Student: This site on the reverse transcriptase zinc-binding domain-containing protein from Microthlaspi erraticum mixes greasy helical side chains with positive charges and a hydroxyl-rich loop. How does one small binder suit them all?

The target: MKDIAKDPNNKLWVEYNFMGEAYGSGSVKLSSYLGPLVREHVPVTLSSWTKLSESLKIVLWKSVQARFELDEDYQWKSILQQLGCLWRSSKSRLVTQILKE

The starting minibinder: QDRIIAEYGDDIAVLQDDDGNYYLYFKDEDGNYVDPYPLIFDGKPVTEKQAKKVAKAFKELEKENQ

Modelled complex:
């Protein structure tokens, strides 16, 4: 379930405020895309987000750029930070799953 | 301050803080435990037994990814 088809001719627009934060309906769509993306590519057993390899960062960025009209460094930094938060949340989901059983 | 409760292989540990709360730790390539993950279930800190169950499960997942 890793290779979800993308539409390169129908990219979504995301608004950013003066603090470099995404907002509005585009931000919601971005967040909904980022969660499954990080779970697909980044193992929950990675020791720290700061240990994420450069090659995997490139894969993540290209995957985001395939769906969203994004090309600025500040946007990438914001998205990388958001992916880290979502990755840590996936650990929480797994802990809950383990302990329910 | 924090004490080691259990270790699984050489890279995963359960630690306990002074308040009795349990954390999951992974070692990085340099041998340092980084980015402690507080273990919470159903809005409450986990028990020692639950912490060990989680750590064992994460160790098993790590073996599957090798």
């Amino acid at each position: 379930m890793k290779d979800i088809a993308k539409d390169p001719n129908n990219k979504l627009w995301v608004e950013y405020n003066f603090m470099g934060e995404a907002y509005g309906s585009g931000s919601v769509k971005l967040s909904s895309y980022l969660g499954p993306l990080v779970r697909e590519h980044v193992p929950v057993t990675l020791s720290s987000w700061t240990k994420l390899s450069e090659s995997l960062k490139i894969v993540l960025w290209k995957s985001v750029q395939a769906r969203f009209e994004l090309d600025e460094d500040y946007q990438w930094k914001s998205i990388l930070q958001q992916l880290g938060c979502l990755w840590r949340s996936s650990k929480s989901r797994l802990v809950t799953q383990i302990l329910k059983e | 301050q924090d004490r080691i409760i259990a270790e699984y292989g050489d890279d995963i540990a359960v630690l306990q803080d002074d308040d009795g709360n349990y954390y999951l730790y992974f070692k990085d390539e340099d041998g340092n435990y980084v980015d402690p993950y507080p273990l919470i279930f159903d809005g409450k800190p986990v028990t020692e037994k639950q912490a060990k169950k989680v750590a064992k499960a994460f160790k098993e997942l790590e073996k599957e990814n090798q």

Tutor: We can compare mutants with the working design, initially that starting sequence. Every structure here, and every verdict on binding, comes from computation rather than measurement.

Student: What about D35->S, Y37->R, F58->W and L61->Q in the binder?

Tutor: This mutant is predicted to bind far worse and has no reliable pose. Originally, D35 pairs with target R88, while F58 lies against target V44, K91, L94, V95 and I98. Losing that acid and placing arginine near positive charges may both cost something.

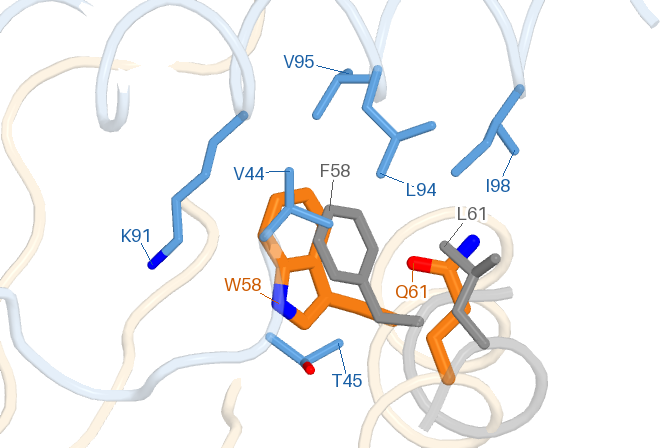
F58->W and L61->Q near target L94 and I98, with old side chains gray, new ones orange and target residues blue. Only one of the repeated predictions is pictured each time, with dashes for its possible hydrogen bonds; the text goes by what most predictions agree on, which may be fewer bonds.

Student: And F41->W, Q50->D and E62->T?

Tutor: Predicted binding is about unchanged, so the working design stays. Tryptophan covers target T96, L99 and K100 as phenylalanine does, suggesting room for a larger ring. Binder T62 meets target T45, but Y37 loses its hydrogen bond to the backbone of target S92.

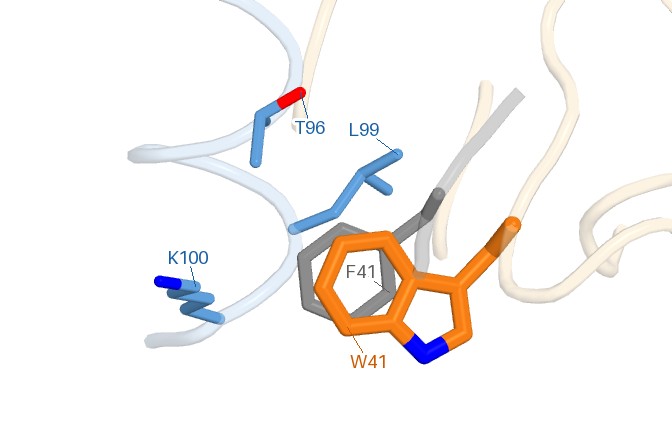
F41->W beside target T96, L99 and K100.

Student: D35->P, Y37->W and N65->D?

Tutor: They are expected to hurt badly. No dependable pose shows why, though proline cannot keep the salt bridge to target R88 and restricts the binder's loop.

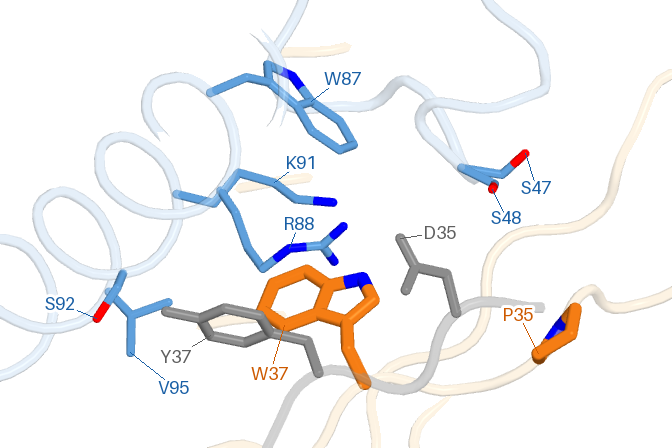
Y37->W and D35->P near target S48, R88 and S92.

Student: Suppose we make L39->M, F41->H, Q50->R and V54->A.

Tutor: Expect a much weaker binder, with uncertain placement. The original residues cover target V95 and L99; a polar histidine and a small alanine probably shield that greasy surface poorly.

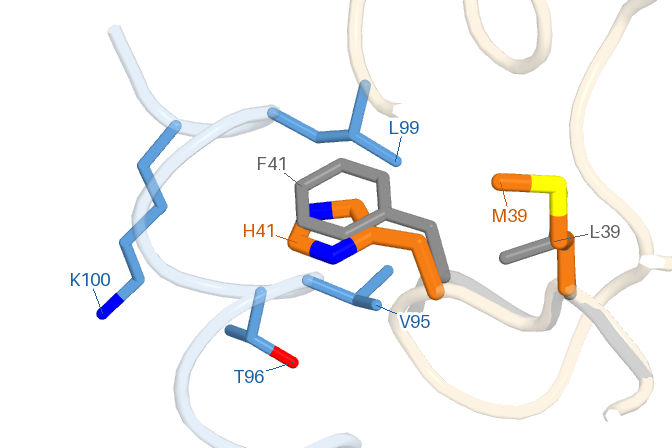
F41->H and L39->M near target V95 and L99, with the mutant laid onto the earlier pose.

Student: What do F26->E, D35->N and Y37->H do?

Tutor: The mutant is predicted to bind worse. Binder E26 trades packing on target T45 and S47 for salt bridges with R88 and K91, and H37 hydrogen-bonds to target S92. But the bridges from binder positions 28 and 35 to target K51 and R88 disappear, so the new pairs may not repay the losses.

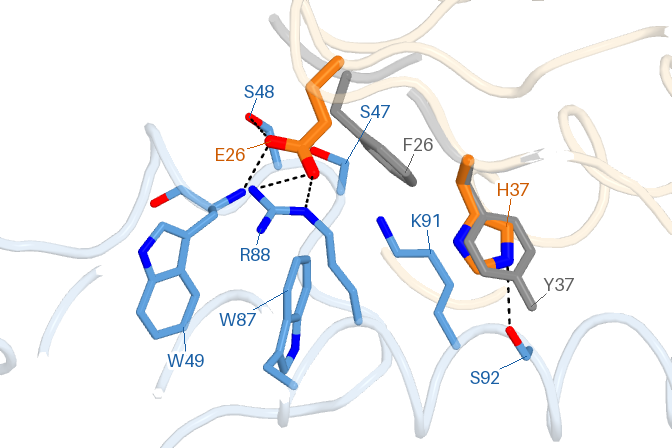
F26->E and Y37->H near target R88, K91 and S92, with the old binder laid onto the new pose.

Student: Y37->G, P38->D and F41->L?

Tutor: These are expected to hurt greatly, leaving no trustworthy pose. Glycine removes the ring lying against target R88, K91 and S92, and may also loosen the binder's strand.

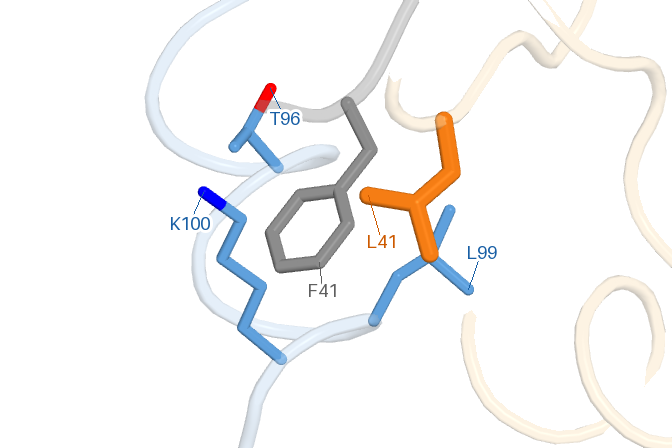
F41->L beside target T96, L99 and K100.

Student: How about F26->L, F41->S, A57->V and F58->I?

Tutor: A weaker binder is expected. L26 and V57 preserve their predecessors' contacts, but S41 only grazes target L99, and I58 retains just target L94 and I98. Lost aromatic coverage plausibly outweighs gains elsewhere, including a salt bridge from D35 to target K91.

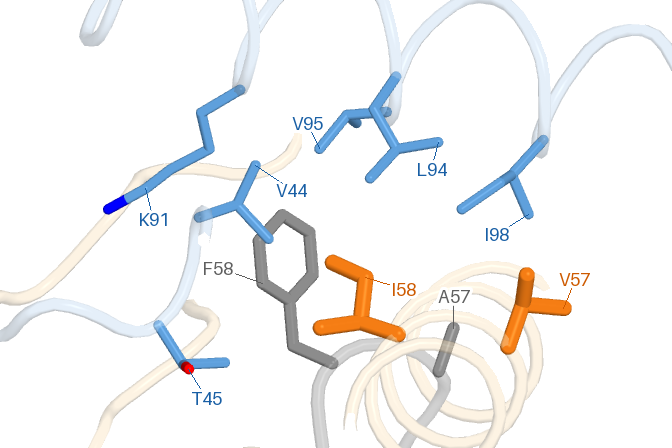
F58->I and A57->V near target V44, L94 and I98.

Student: K27->R, F41->Y and L61->Q?

Tutor: This combination is predicted to bind worse, though the contacts explain little. Y41 keeps target T96 and L99 but loses K100. Q61 still meets target L94, perhaps an awkward neighbor for a polar amide.

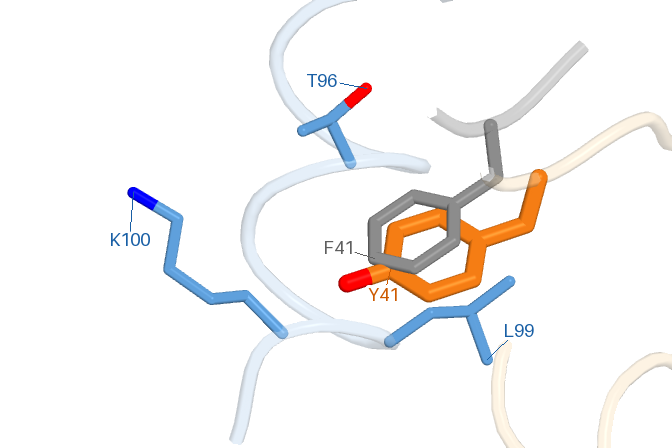
F41->Y beside target T96, L99 and K100.

Student: What happens with V34->Q, I40->V and V54->M?

Tutor: The prediction is far worse binding, without a settled pose. Binder V34 rests on target S47, and V54 on target V95 and L99. Since alanine at 54 also appears in a poor mutant, valine's shape may matter.

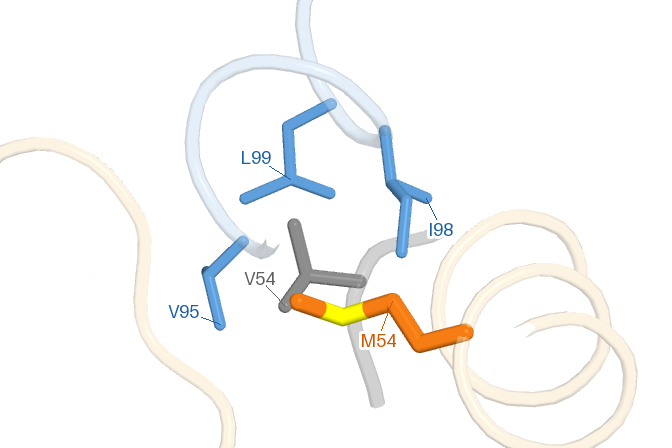
V54->M near target V95, I98 and L99.

Student: Take K27->N, F41->L, Q50->R and L61->F.

Tutor: Together they are expected to hurt severely, and the pose is unresolved. Binder F41 and Q50 both touch target L99, so this may disturb its covering from two sides.

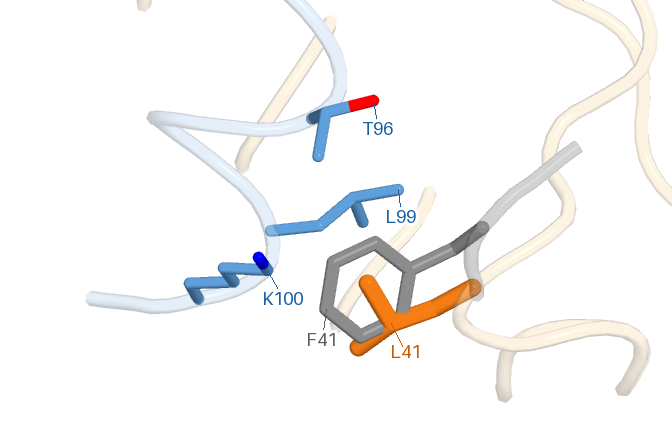
F41->L against target T96, L99 and K100.

Student: D28->S, D35->E, F58->Y and L61->D?

Tutor: That is expected to be a far weaker binder, with no credible pose. Serine cannot keep the salt bridge to target K51, while a hydroxyl at 58 and a charge at 61 probably suit greasy target L94 poorly.

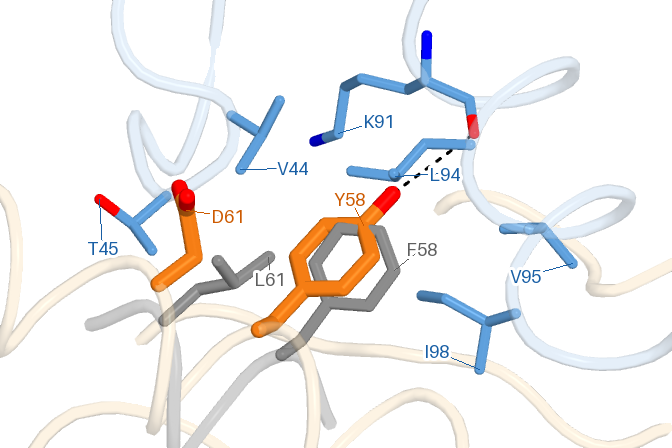
F58->Y and L61->D near target L94, V95 and I98.

Student: And K27->L, D35->L, L39->A and F41->L?

Tutor: Much worse binding is predicted, and placement is doubtful. The acid facing target R88 is gone, and smaller side chains at 39 and 41 would likely cover less of target V95 and L99.

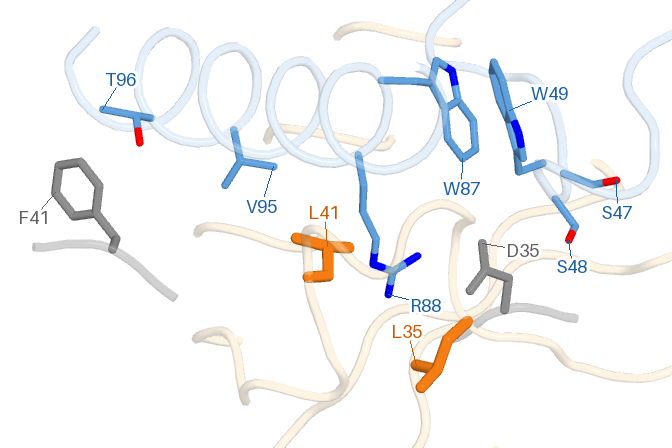
F41->L and D35->L near target R88, V95 and T96, with the mutant laid onto the earlier pose.

Student: What of P36->A, F58->L, L61->M and N65->H?

Tutor: They are expected to hurt a great deal, with no firm pose to inspect. Leucine stays greasy but may not span from target V44 to I98 as F58 does. Losing proline could also relax the binder's loop.

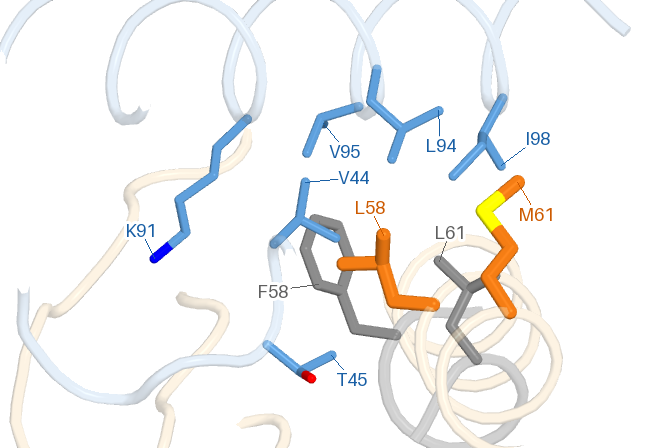
F58->L and L61->M near target V44, L94 and I98.

Student: F26->G, D35->G, Y37->W and A57->G?

Tutor: Expect a far weaker binder that finds no convincing position. The glycines remove side chains touching target T45, S47, R88 and I98, and may destabilize the binder's fold.

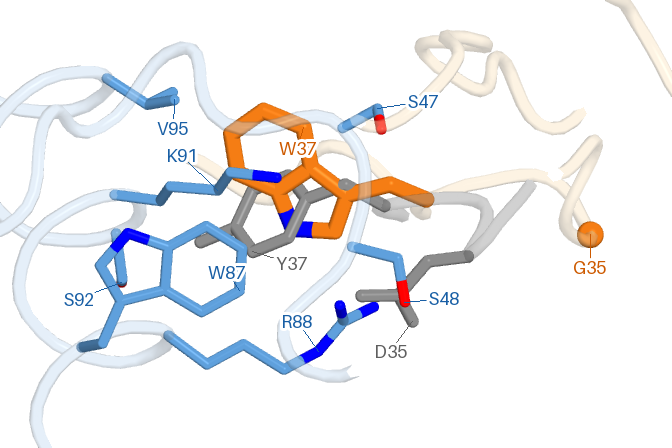
Y37->W and D35->G near target S48, R88 and S92, with the mutant laid onto the earlier pose.

Student: How do F41->Y, K53->H and F58->H fare?

Tutor: The mutant is predicted to bind much worse, its pose uncertain. Histidine may be too short to copy K53's hydrogen bonds to the backbone of target I98 and E101, and too polar to replace F58.

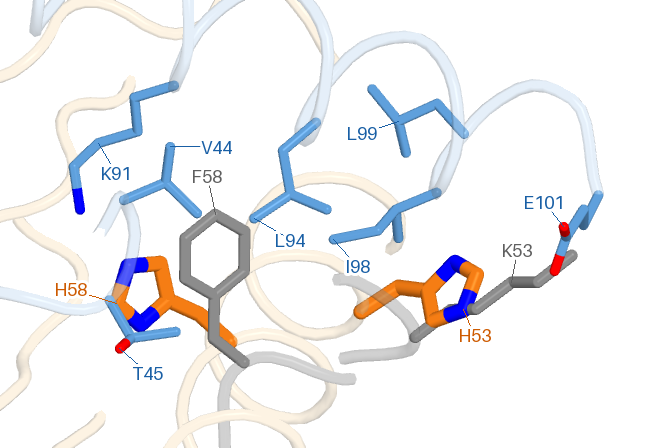
F58->H and K53->H near target L94, I98 and E101.

Student: F26->H, D35->H and V46->I?

Tutor: These are expected to hurt, and no pose is dependable. Histidine at 35 lacks the negative charge for target R88, while at 26 it adds polarity where phenylalanine rests on target T45 and S47.

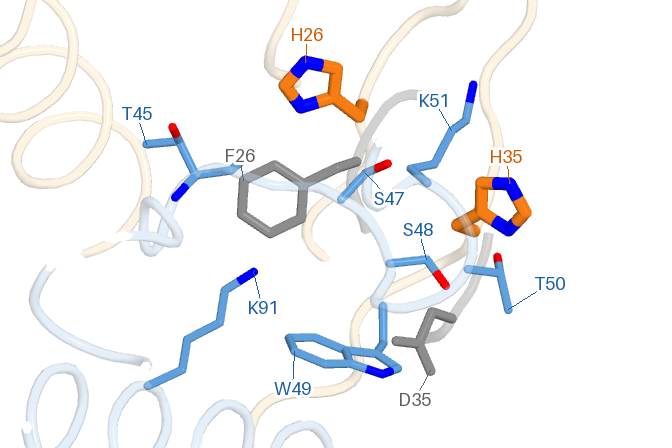
D35->H and F26->H near target T45, S47 and S48.

Student: Consider F26->M, Y37->W and N65->Q.

Tutor: This mutant is predicted to bind better and becomes the working design. M26 keeps target T45 and S47. W37 still lies against target R88, K91 and S92, though without the backbone hydrogen bond. The longer Q65 hydrogen-bonds to target T45, where asparagine has no lasting contact. No single change can claim the gain, but tryptophan's earlier poor showings may reflect its companions.

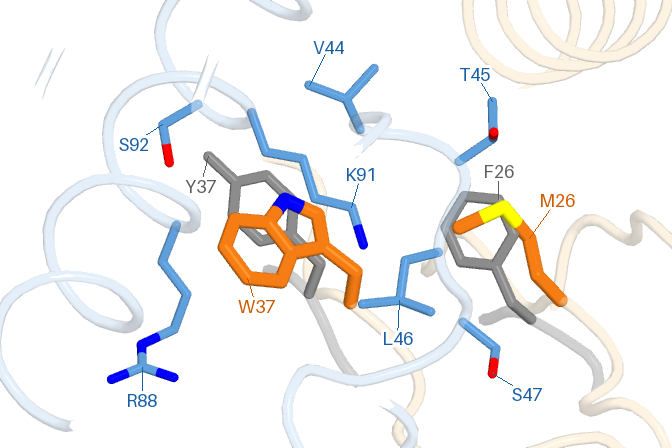
Y37->W and F26->M near target T45, S47, R88 and S92.

Student: From there, V34->P, D35->E and W37->H?

Tutor: They are expected to make little difference, so the working design stays. P34 touches target S48 as well as S47. E35 keeps the hydrogen bond to target S48 and adds one to W49's backbone, plus a salt bridge with R88. H37 hydrogen-bonds to target S92 but leaves R88, and Q65 loses its bond to target T45. The gains and losses may cancel.

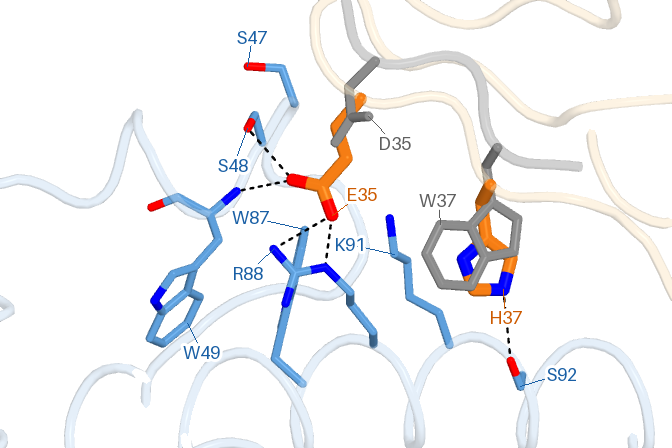
W37->H and D35->E near target S48, W49, R88 and S92.

Student: And V34->P, D35->E and W37->H with E62->Y?

Tutor: This is expected to be a stronger binder than the working design, and all four changes are kept. P34 and E35 make the contacts just described, H37 also touches target R88, and Q65 keeps its bond to target T45, although F58 loses target K91. Only E62->Y separates this mutant from the previous one, so it earns the credit in this setting. Both residues touch target T45; the broad ring may simply pack better.

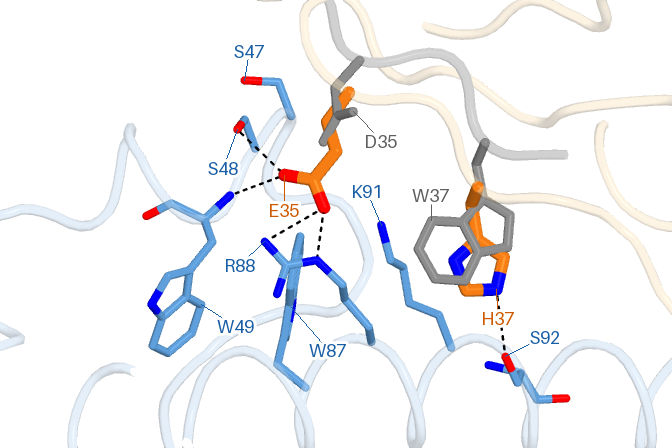
W37->H and D35->E beside target S48, R88, K91 and S92.

Student: Which design is best overall?

Tutor: That one, which is predicted to bind far better than the start, with a confidently modelled interface. It carries F26->M, V34->P, D35->E, Y37->H, E62->Y and N65->Q.

Its sequence: QDRIIAEYGDDIAVLQDDDGNYYLYMKDEDGNYPEPHPLIFDGKPVTEKQAKKVAKAFKELYKEQQ

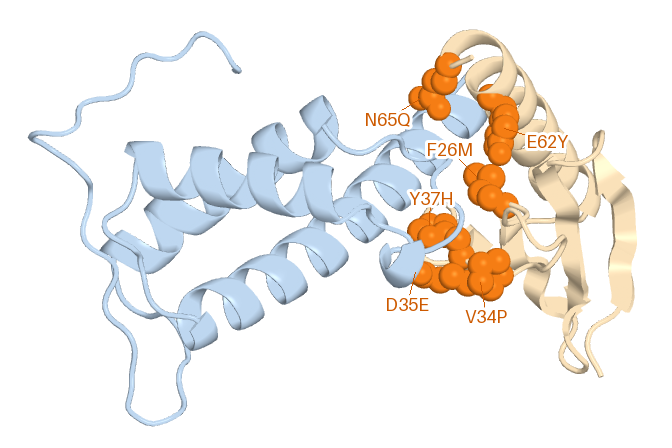
The whole final complex, target pale blue and binder pale orange, with side chains that differ from the start as orange spheres.

Student: So what does this target want?

Tutor: The predictions favor greasy coverage of target L94, V95, I98 and L99 by binder L39, V54, A57 and F58, with phenylalanine or perhaps tryptophan at 41. Binder Q50 and K53 border that patch, the lysine bonding to the target's backbone.

They also favor acids at binder positions 28 and 35, facing target K51 and R88, and a ring at 37 beside target K91 and S92. Along the target's T45 to S48 loop, they favor nonpolar packing from binder M26 and P34, tyrosine at 62, and a hydrogen-bonding glutamine at 65.

They argue against replacing binder F58, V54 or L61, putting small or polar residues at 41, removing those acids, or introducing glycines at the interface. Those changes all come in groups, so each warning is an inference.